# Reading the interface between a minibinder and a nuclease

An aspartate sits on a loop just ahead of one of the target's helices, offering a negative charge beside a stretch of largely nonpolar surface. The target is a nuclease from a Pseudomonadota bacterium, possibly just one domain of it, and the binder is an 80-residue miniprotein. Every structure and binding outcome here is computed, not measured.

Target sequence: MLVAVPAQACLVAGVQDGDTLSVVCDGRKMTVDLAEIDAPELGQDFGTRSRQSLSDMCYRREARLVNPRARPDGRVVAQVYCDGVPASAEQLRRGMAWVAEDEVDDQTLYVAQHIAQHARRGLWSGENPVAPWEWRRVALRTEQAARAKAARRAPPKEEPPDNAFVAFFKRLFGQ

Starting binder: GQKFDLSTPEGRHDAEINSLQVPLVARLTELLDQLIAIRAKKVATGGAAITPKDAADEPSDETQQAELLKKSQELERMKV

Predicted structure:
């Protein structure tokens, strides 16, 4: 590649949850996920606090995106610095996020998490913190069970009525 | 407050381990802050060359990261 291009400055226009920002870069609106962390879901314990922490850090501030990667759904994953603050590491150090379950390249993020755990900050102040990926798995199973229960109470799918031959056959051979 | 039962050998051992961990965590915090500062300077300059004086006087990202991770391993060894 020819010449290094400086990281583009963006404005944080919104904070969706503890690891997701809405930014405007050169007039283009983008959704950016913070690299290598996983914040509690909004319905999970500390979800709203994690969102508020990221908002305090980033909302209406300059964001610089480092190593942005586009996903097939149009979202972007990046290391984000809000007015010079590394958002992923700071969310971890505040106890407002977990290091992601998989594909973590920056091992120093675990140091930020360990510091928060030792100090019992944020989500580490409770007895049994649940990782967001586990919470999502439980939520999915609960939804599937509820749908299965609802399906048992719905009228059965209509089956063609047995003609006389089929009905006779079922009586003879059980069905 | 204190969560160690000093009347048992296990509680006394755990209290001793905790007292060794406190300064280690403080050092990790310092090393992490230094790494973050190095990285934030790179981001603010867009990766532009640092003056030769600044480069000679500061540890590299890689050197600081290695020291941080080495110290972190000391903490992990105490959890057992």
């Amino acid at each position: 590649m020819l010449v290094a291009v400086p990281a583009q400055a963006c404005l944080v226009a919104g904070v969706q949850d503890g690891d997701t920002l809405s930014v405007v870069c050169d007039g283009r609106k983008m959704t950016v996920d913070l690299a290598e962390i996983d914040a509690p879901e909004l319905g999970q314990d500390f979800g709203t606090r994690s969102r508020q922490s990221l908002s305090d850090m980033c909302y209406r501030r300059e964001a610089r995106l480092v190593n942005p990667r586009a996903r097939p759904d149009g979202r972007v994953v990046a290391q984000v610095y809000c007015d010079g603050v590394p958002a992923s590491a700071e969310q971890l150090r505040r106890g407002m996020a977990w290091v992601a379950e998989d594909e973590v390249d920056d091992q120093t993020l675990y140091v930020a998490q360990h510091i928060a755990q030792h100090a019992r900050r944020g989500l580490w102040s409770g007895e049994n913190p649940v990782a967001p990926w586990e919470w999502r798995r439980v939520a999915l199973r609960t939804e599937q069970a509820a749908r299965a229960k609802a399906a048992r109470r719905a009228p059965p799918k209509e089956e063609p009525p047995d003609n006389a031959f089929v009905a006779f056959f079922k009586r003879l051979f059980g069905q | 407050g204190q969560k160690f039962d000093l009347s048992t050998p296990e509680g006394r051992h755990d209290a001793e381990i905790n007292s060794l961990q406190v300064p280690l965590v403080a050092r990790l915090t310092e090393l992490l802050d230094q790494l973050i500062a190095i990285r934030a300077k790179k981001v603010a300059t867009g990766g532009a060359a640092i003056t030769p004086k600044d480069a000679a006087d500061e540890p590299s990202d890689e050197t600081q990261q290695a020291e941080l991770l080495k110290k972190s391993q000391e903490l992990e060894r105490m959890k057992v």

That aspartate is the target's D106, and it pairs with R39 on the binder's first helix. The neighboring target helix presents T108, V111, A112, H114 and H118, and both binder helices lie against it. Each mutant is compared with the parent, meaning the best design so far. Mutations always refer to the binder.

## Along the target's T108 to H118 helix

N18S is scored first. Verdict: predicted neutral. On the binder's first helix, N18 only grazes the target's H118, and the shorter serine makes no lasting contact. The asparagine's touch seems dispensable, and the parent stays.

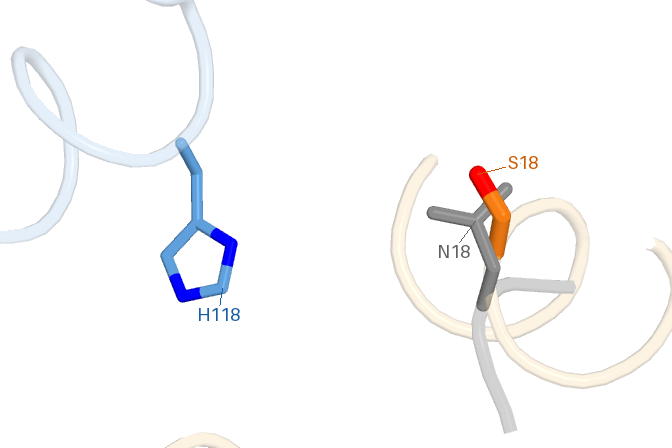
N18S near the target's H118, with the old side chain in gray, the new one in orange and target residues in blue. In every panel, a dashed line is a polar contact in that particular model; the discussion ignores those that don't recur across predictions.

L32I+L68F is predicted to be strongly unfavorable for binding. In the parent, L32 on the first helix rests against the target's A112, while L68 on the second covers T108 and V111. The mutant cannot be placed reliably on the target. Branching near the backbone or a bulky ring could spoil a close fit, but the two effects cannot be separated.

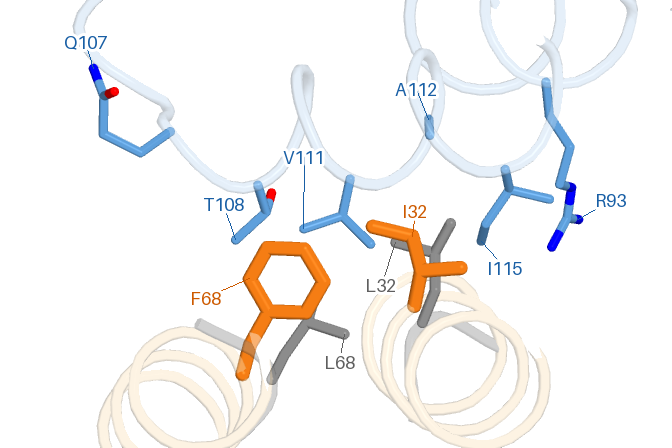
L32I+L68F laid onto the parent's pose, with the target's R93, Q107, T108, V111, A112 and I115.

The short version for L28Y+K79E: much worse predicted binding. Tyrosine still meets the target's V111, as the first-helix leucine does, but the binder shifts position. Residue 79, in a loop, has no persistent target contact with either charge. The larger ring may force the shift, although neither mutation is tested alone.

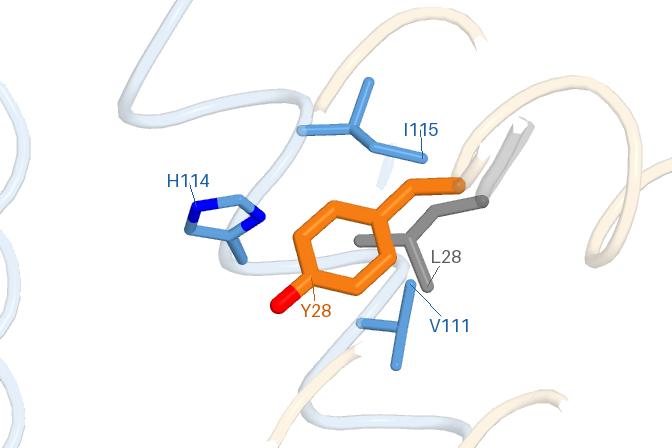
L28Y beside the target's V111, H114 and I115.

Next scored is L69T. Verdict: a predicted loss. L69, on the second helix, lies against the target's Q107 and T108, whereas threonine merely brushes Q107. The smaller, more polar side chain probably covers too little of this surface.

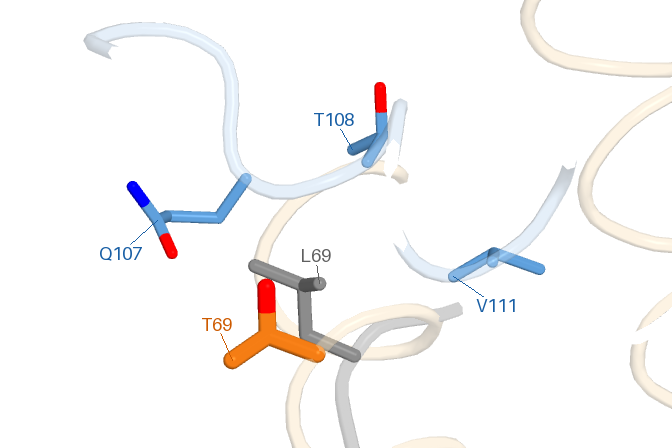
L69T with the target's Q107, T108 and V111.

L28P+L35F is expected to be very unfavorable for binding. These first-helix leucines contact the target's V111 and T108, respectively, and the mutant has no dependable bound arrangement. Proline interrupts a helix's backbone hydrogen bonds, and phenylalanine needs more room than leucine. Either could be responsible.

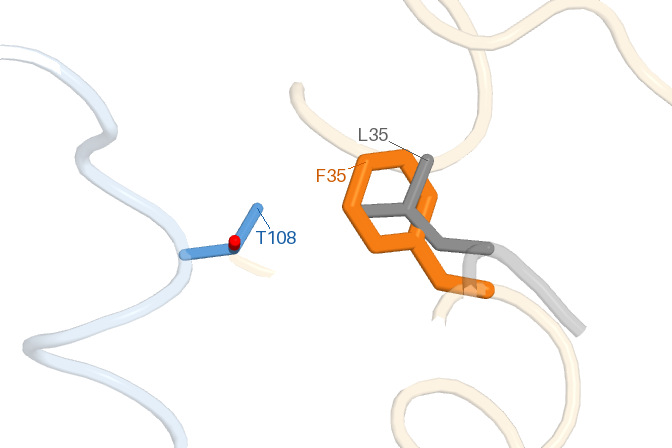
L35F next to the target's T108.

## Around the target's D106, T108 and P86

The short version for L35E+R39L: far weaker binding in the model. The parent's L35 sits against the target's T108, while R39 forms a salt bridge with D106 and a hydrogen bond to T108. No convincing complex emerges for the mutant. Together, the mutations remove a positive charge and add a negative one near an aspartate, a plausible mismatch. The starting design remains the parent.

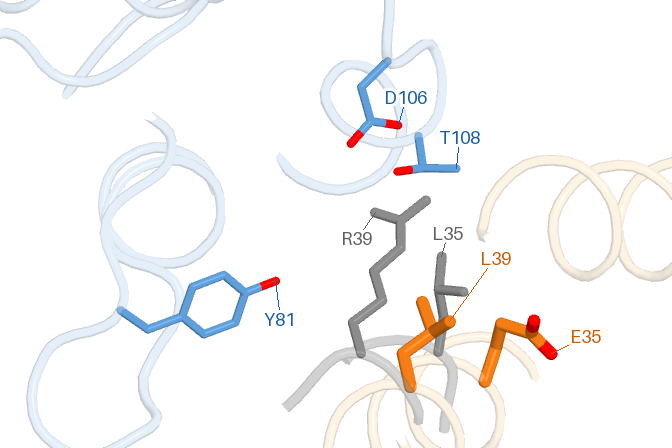
L35E+R39L laid onto the parent's pose, with the target's Y81, D106 and T108.

Now N18S+Q65L is scored. Verdict: a predicted gain. S18 grazes the target's H118, much as asparagine does. On the second helix, Q65 touches T108, but its replacement leucine meets V111, a natural nonpolar partner.

The effects spread. The binder's Q2, Q21 and L32 gain contacts with the target's R120, H118 and T108, respectively, while L68 leaves T108 and V111, and L69 leaves Q107. Since N18S alone is neutral, Q65L is the likelier cause, though the two could work together. This mutant becomes the parent.

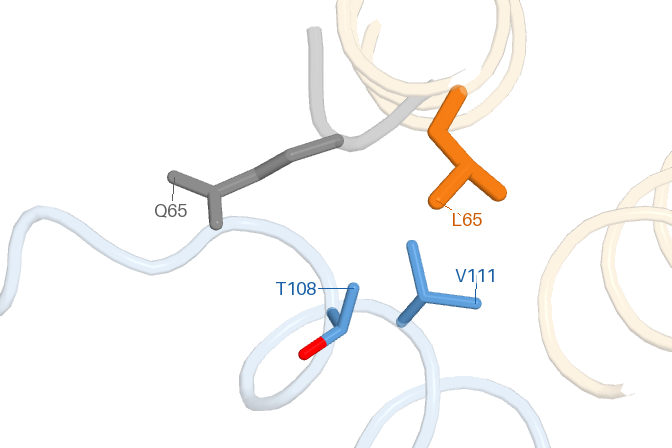
Q65L with the target's T108 and V111, the old binder laid onto the new pose.

I36H is predicted to be favorable for binding. Both side chains at this first-helix position rest on the target's P86. The binder's A40 also picks up G84, while L32 gives up T108. A flat histidine ring may fit against proline better than branched isoleucine does, letting this part of the helix settle closer. I36H is carried forward into the new parent.

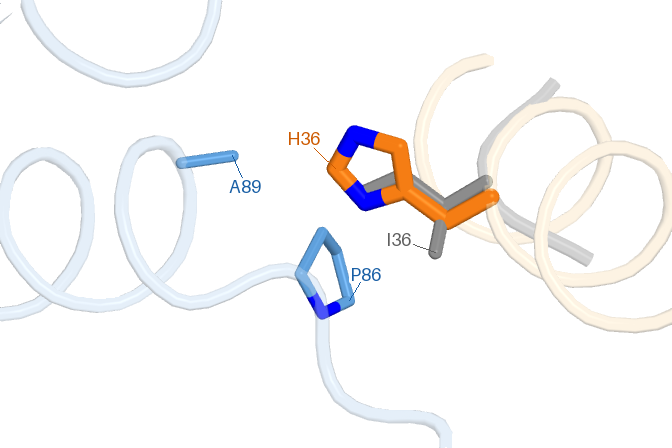
I36H beside the target's P86 and A89.

The short version for T45A+L69I: worse predicted binding. T45, on the first helix, lightly touches the target's P6, and alanine loses that touch. In the current parent, L69 reaches Y110, V111 and H114, but isoleucine keeps only the last two. The binder's A40 also loses Y81. Reduced coverage at position 69 would echo L69T, though this pair cannot establish the cause. The parent is retained.

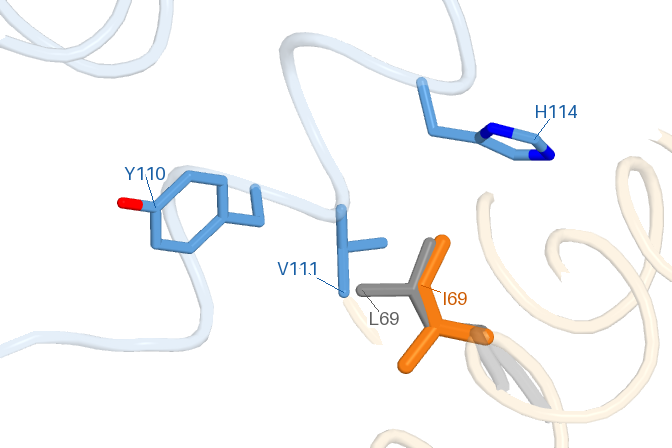
L69I with the target's Y110, V111 and H114.

R39L is scored alone. Verdict: a large predicted loss. Leucine can supply neither arginine's salt bridge to the target's D106 nor its hydrogen bond to T108, and the model finds no reliable placement for the binder. This isolates one half of L35E+R39L. Losing the arginine could account for that earlier result, leaving the effect of L35E unknown.

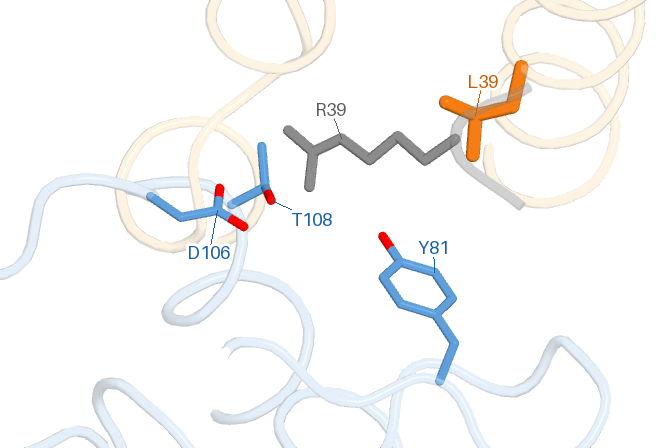
R39L laid onto the parent's pose, with the target's Y81, D106 and T108.

## The two ends of the interface

S18A is computed to be unfavorable for binding. Serine and alanine both just skim the target's H118. Farther away, the binder's L65 gains T108, and A40 loses Y81 and G84. Asparagine and serine are both polar, so this position may prefer a polar group, but the local contacts do not explain the loss. S18 stays.

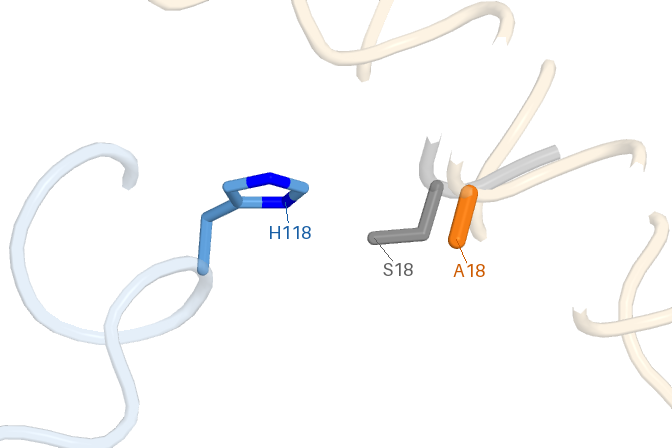
S18A near the target's H118.

The short version for V43S: no real change predicted. V43, late in the first helix, lies across the target's strand residues R64, V66 and Y81, and its backbone hydrogen-bonds to the backbone of A7. Serine keeps that bond and the Y81 contact but loses the other two. The retained interactions may be enough here, and a backbone bond needs no particular side chain. The parent keeps valine.

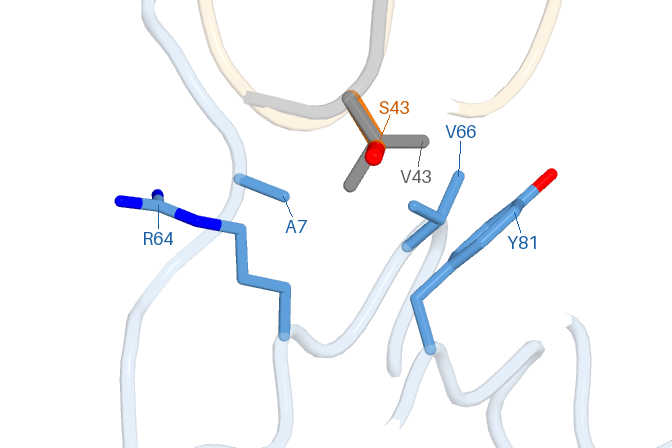
V43S with the target's A7, R64, V66 and Y81.

A48K is scored next. Verdict: neutral in the prediction. Neither residue in this binder loop holds a contact with the target, so the added charge has no evident partner. The binder's L65 gains T108 without a clear benefit, and the mutation is not kept.

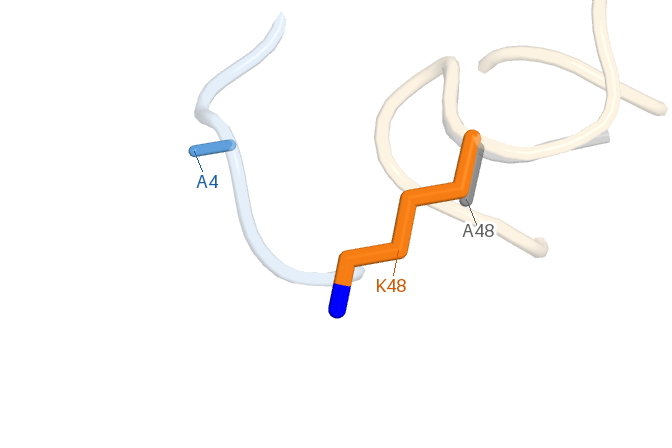
A48K with the target's A4.

K3A is expected to be neutral for binding. K3, in the binder's opening loop, lies against the target's R120, bringing two positive charges close. Alanine removes both the contact and the repulsion. These may cancel, or both may be weak. The parent is unchanged.

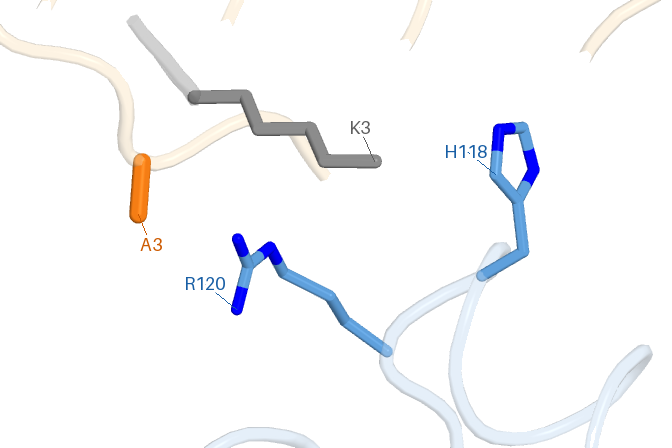
K3A near the target's H118 and R120.

The short version for T45S: predicted binding stays about the same. Serine drops threonine's faint contact with the target's P6, and the binder's A40 loses Y81. Both contacts also disappear in T45A+L69I, so their loss without penalty here points toward L69I as that pair's problem. This remains an inference, since serine retains a hydroxyl that alanine lacks. T45S is not adopted.

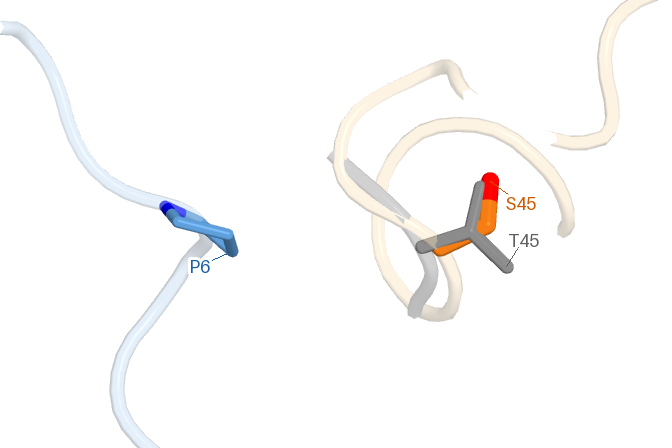
T45S beside the target's P6.

## What this target wants from a binder

The best design is N18S+I36H+Q65L. Its predicted binding is far better than the starting design's, and its interface is modelled with confidence.

Final binder: GQKFDLSTPEGRHDAEISSLQVPLVARLTELLDQLHAIRAKKVATGGAAITPKDAADEPSDETQLAELLKKSQELERMKV

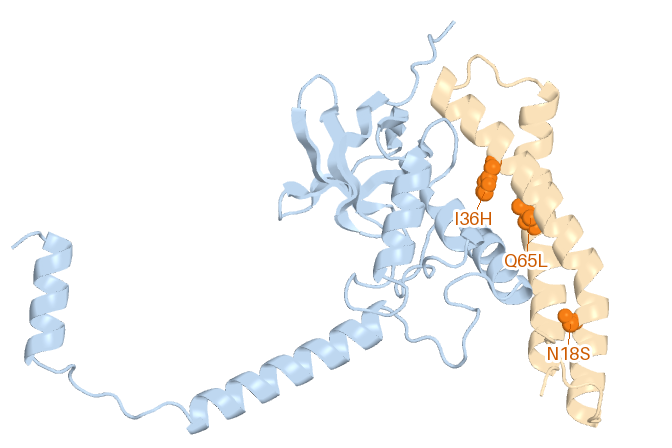
The final complex, with the target in pale blue, the binder in pale orange and side chains that differ from the start as orange spheres.

The predictions most clearly favor keeping the binder's R39, whose long, positive side chain reaches the target's D106 and T108. They also favor histidine over isoleucine at position 36, against P86. The binder's D33 pairs with the target's R93, and S72 hydrogen-bonds to H114, but neither is tested by mutation.

Along the target helix, the models favor leucine-sized nonpolar side chains: the binder's L28 and L65 on V111, L32 on V111 and A112, L35 on T108, and L69 across Y110, V111 and H114. Apart from position 69, that evidence comes only from paired mutations. Near the target's H118, which the binder's Q21 and V25 cover, serine is preferred to alanine at position 18. Binder positions 3, 43, 45 and 48 each tolerate the single substitution tried.

The predictions argue against a nonpolar replacement for R39 or a short, polar side chain at 69. More tentatively, they discourage proline within the first helix, and aromatic rings or branching near the backbone where leucines already fit against the target helix.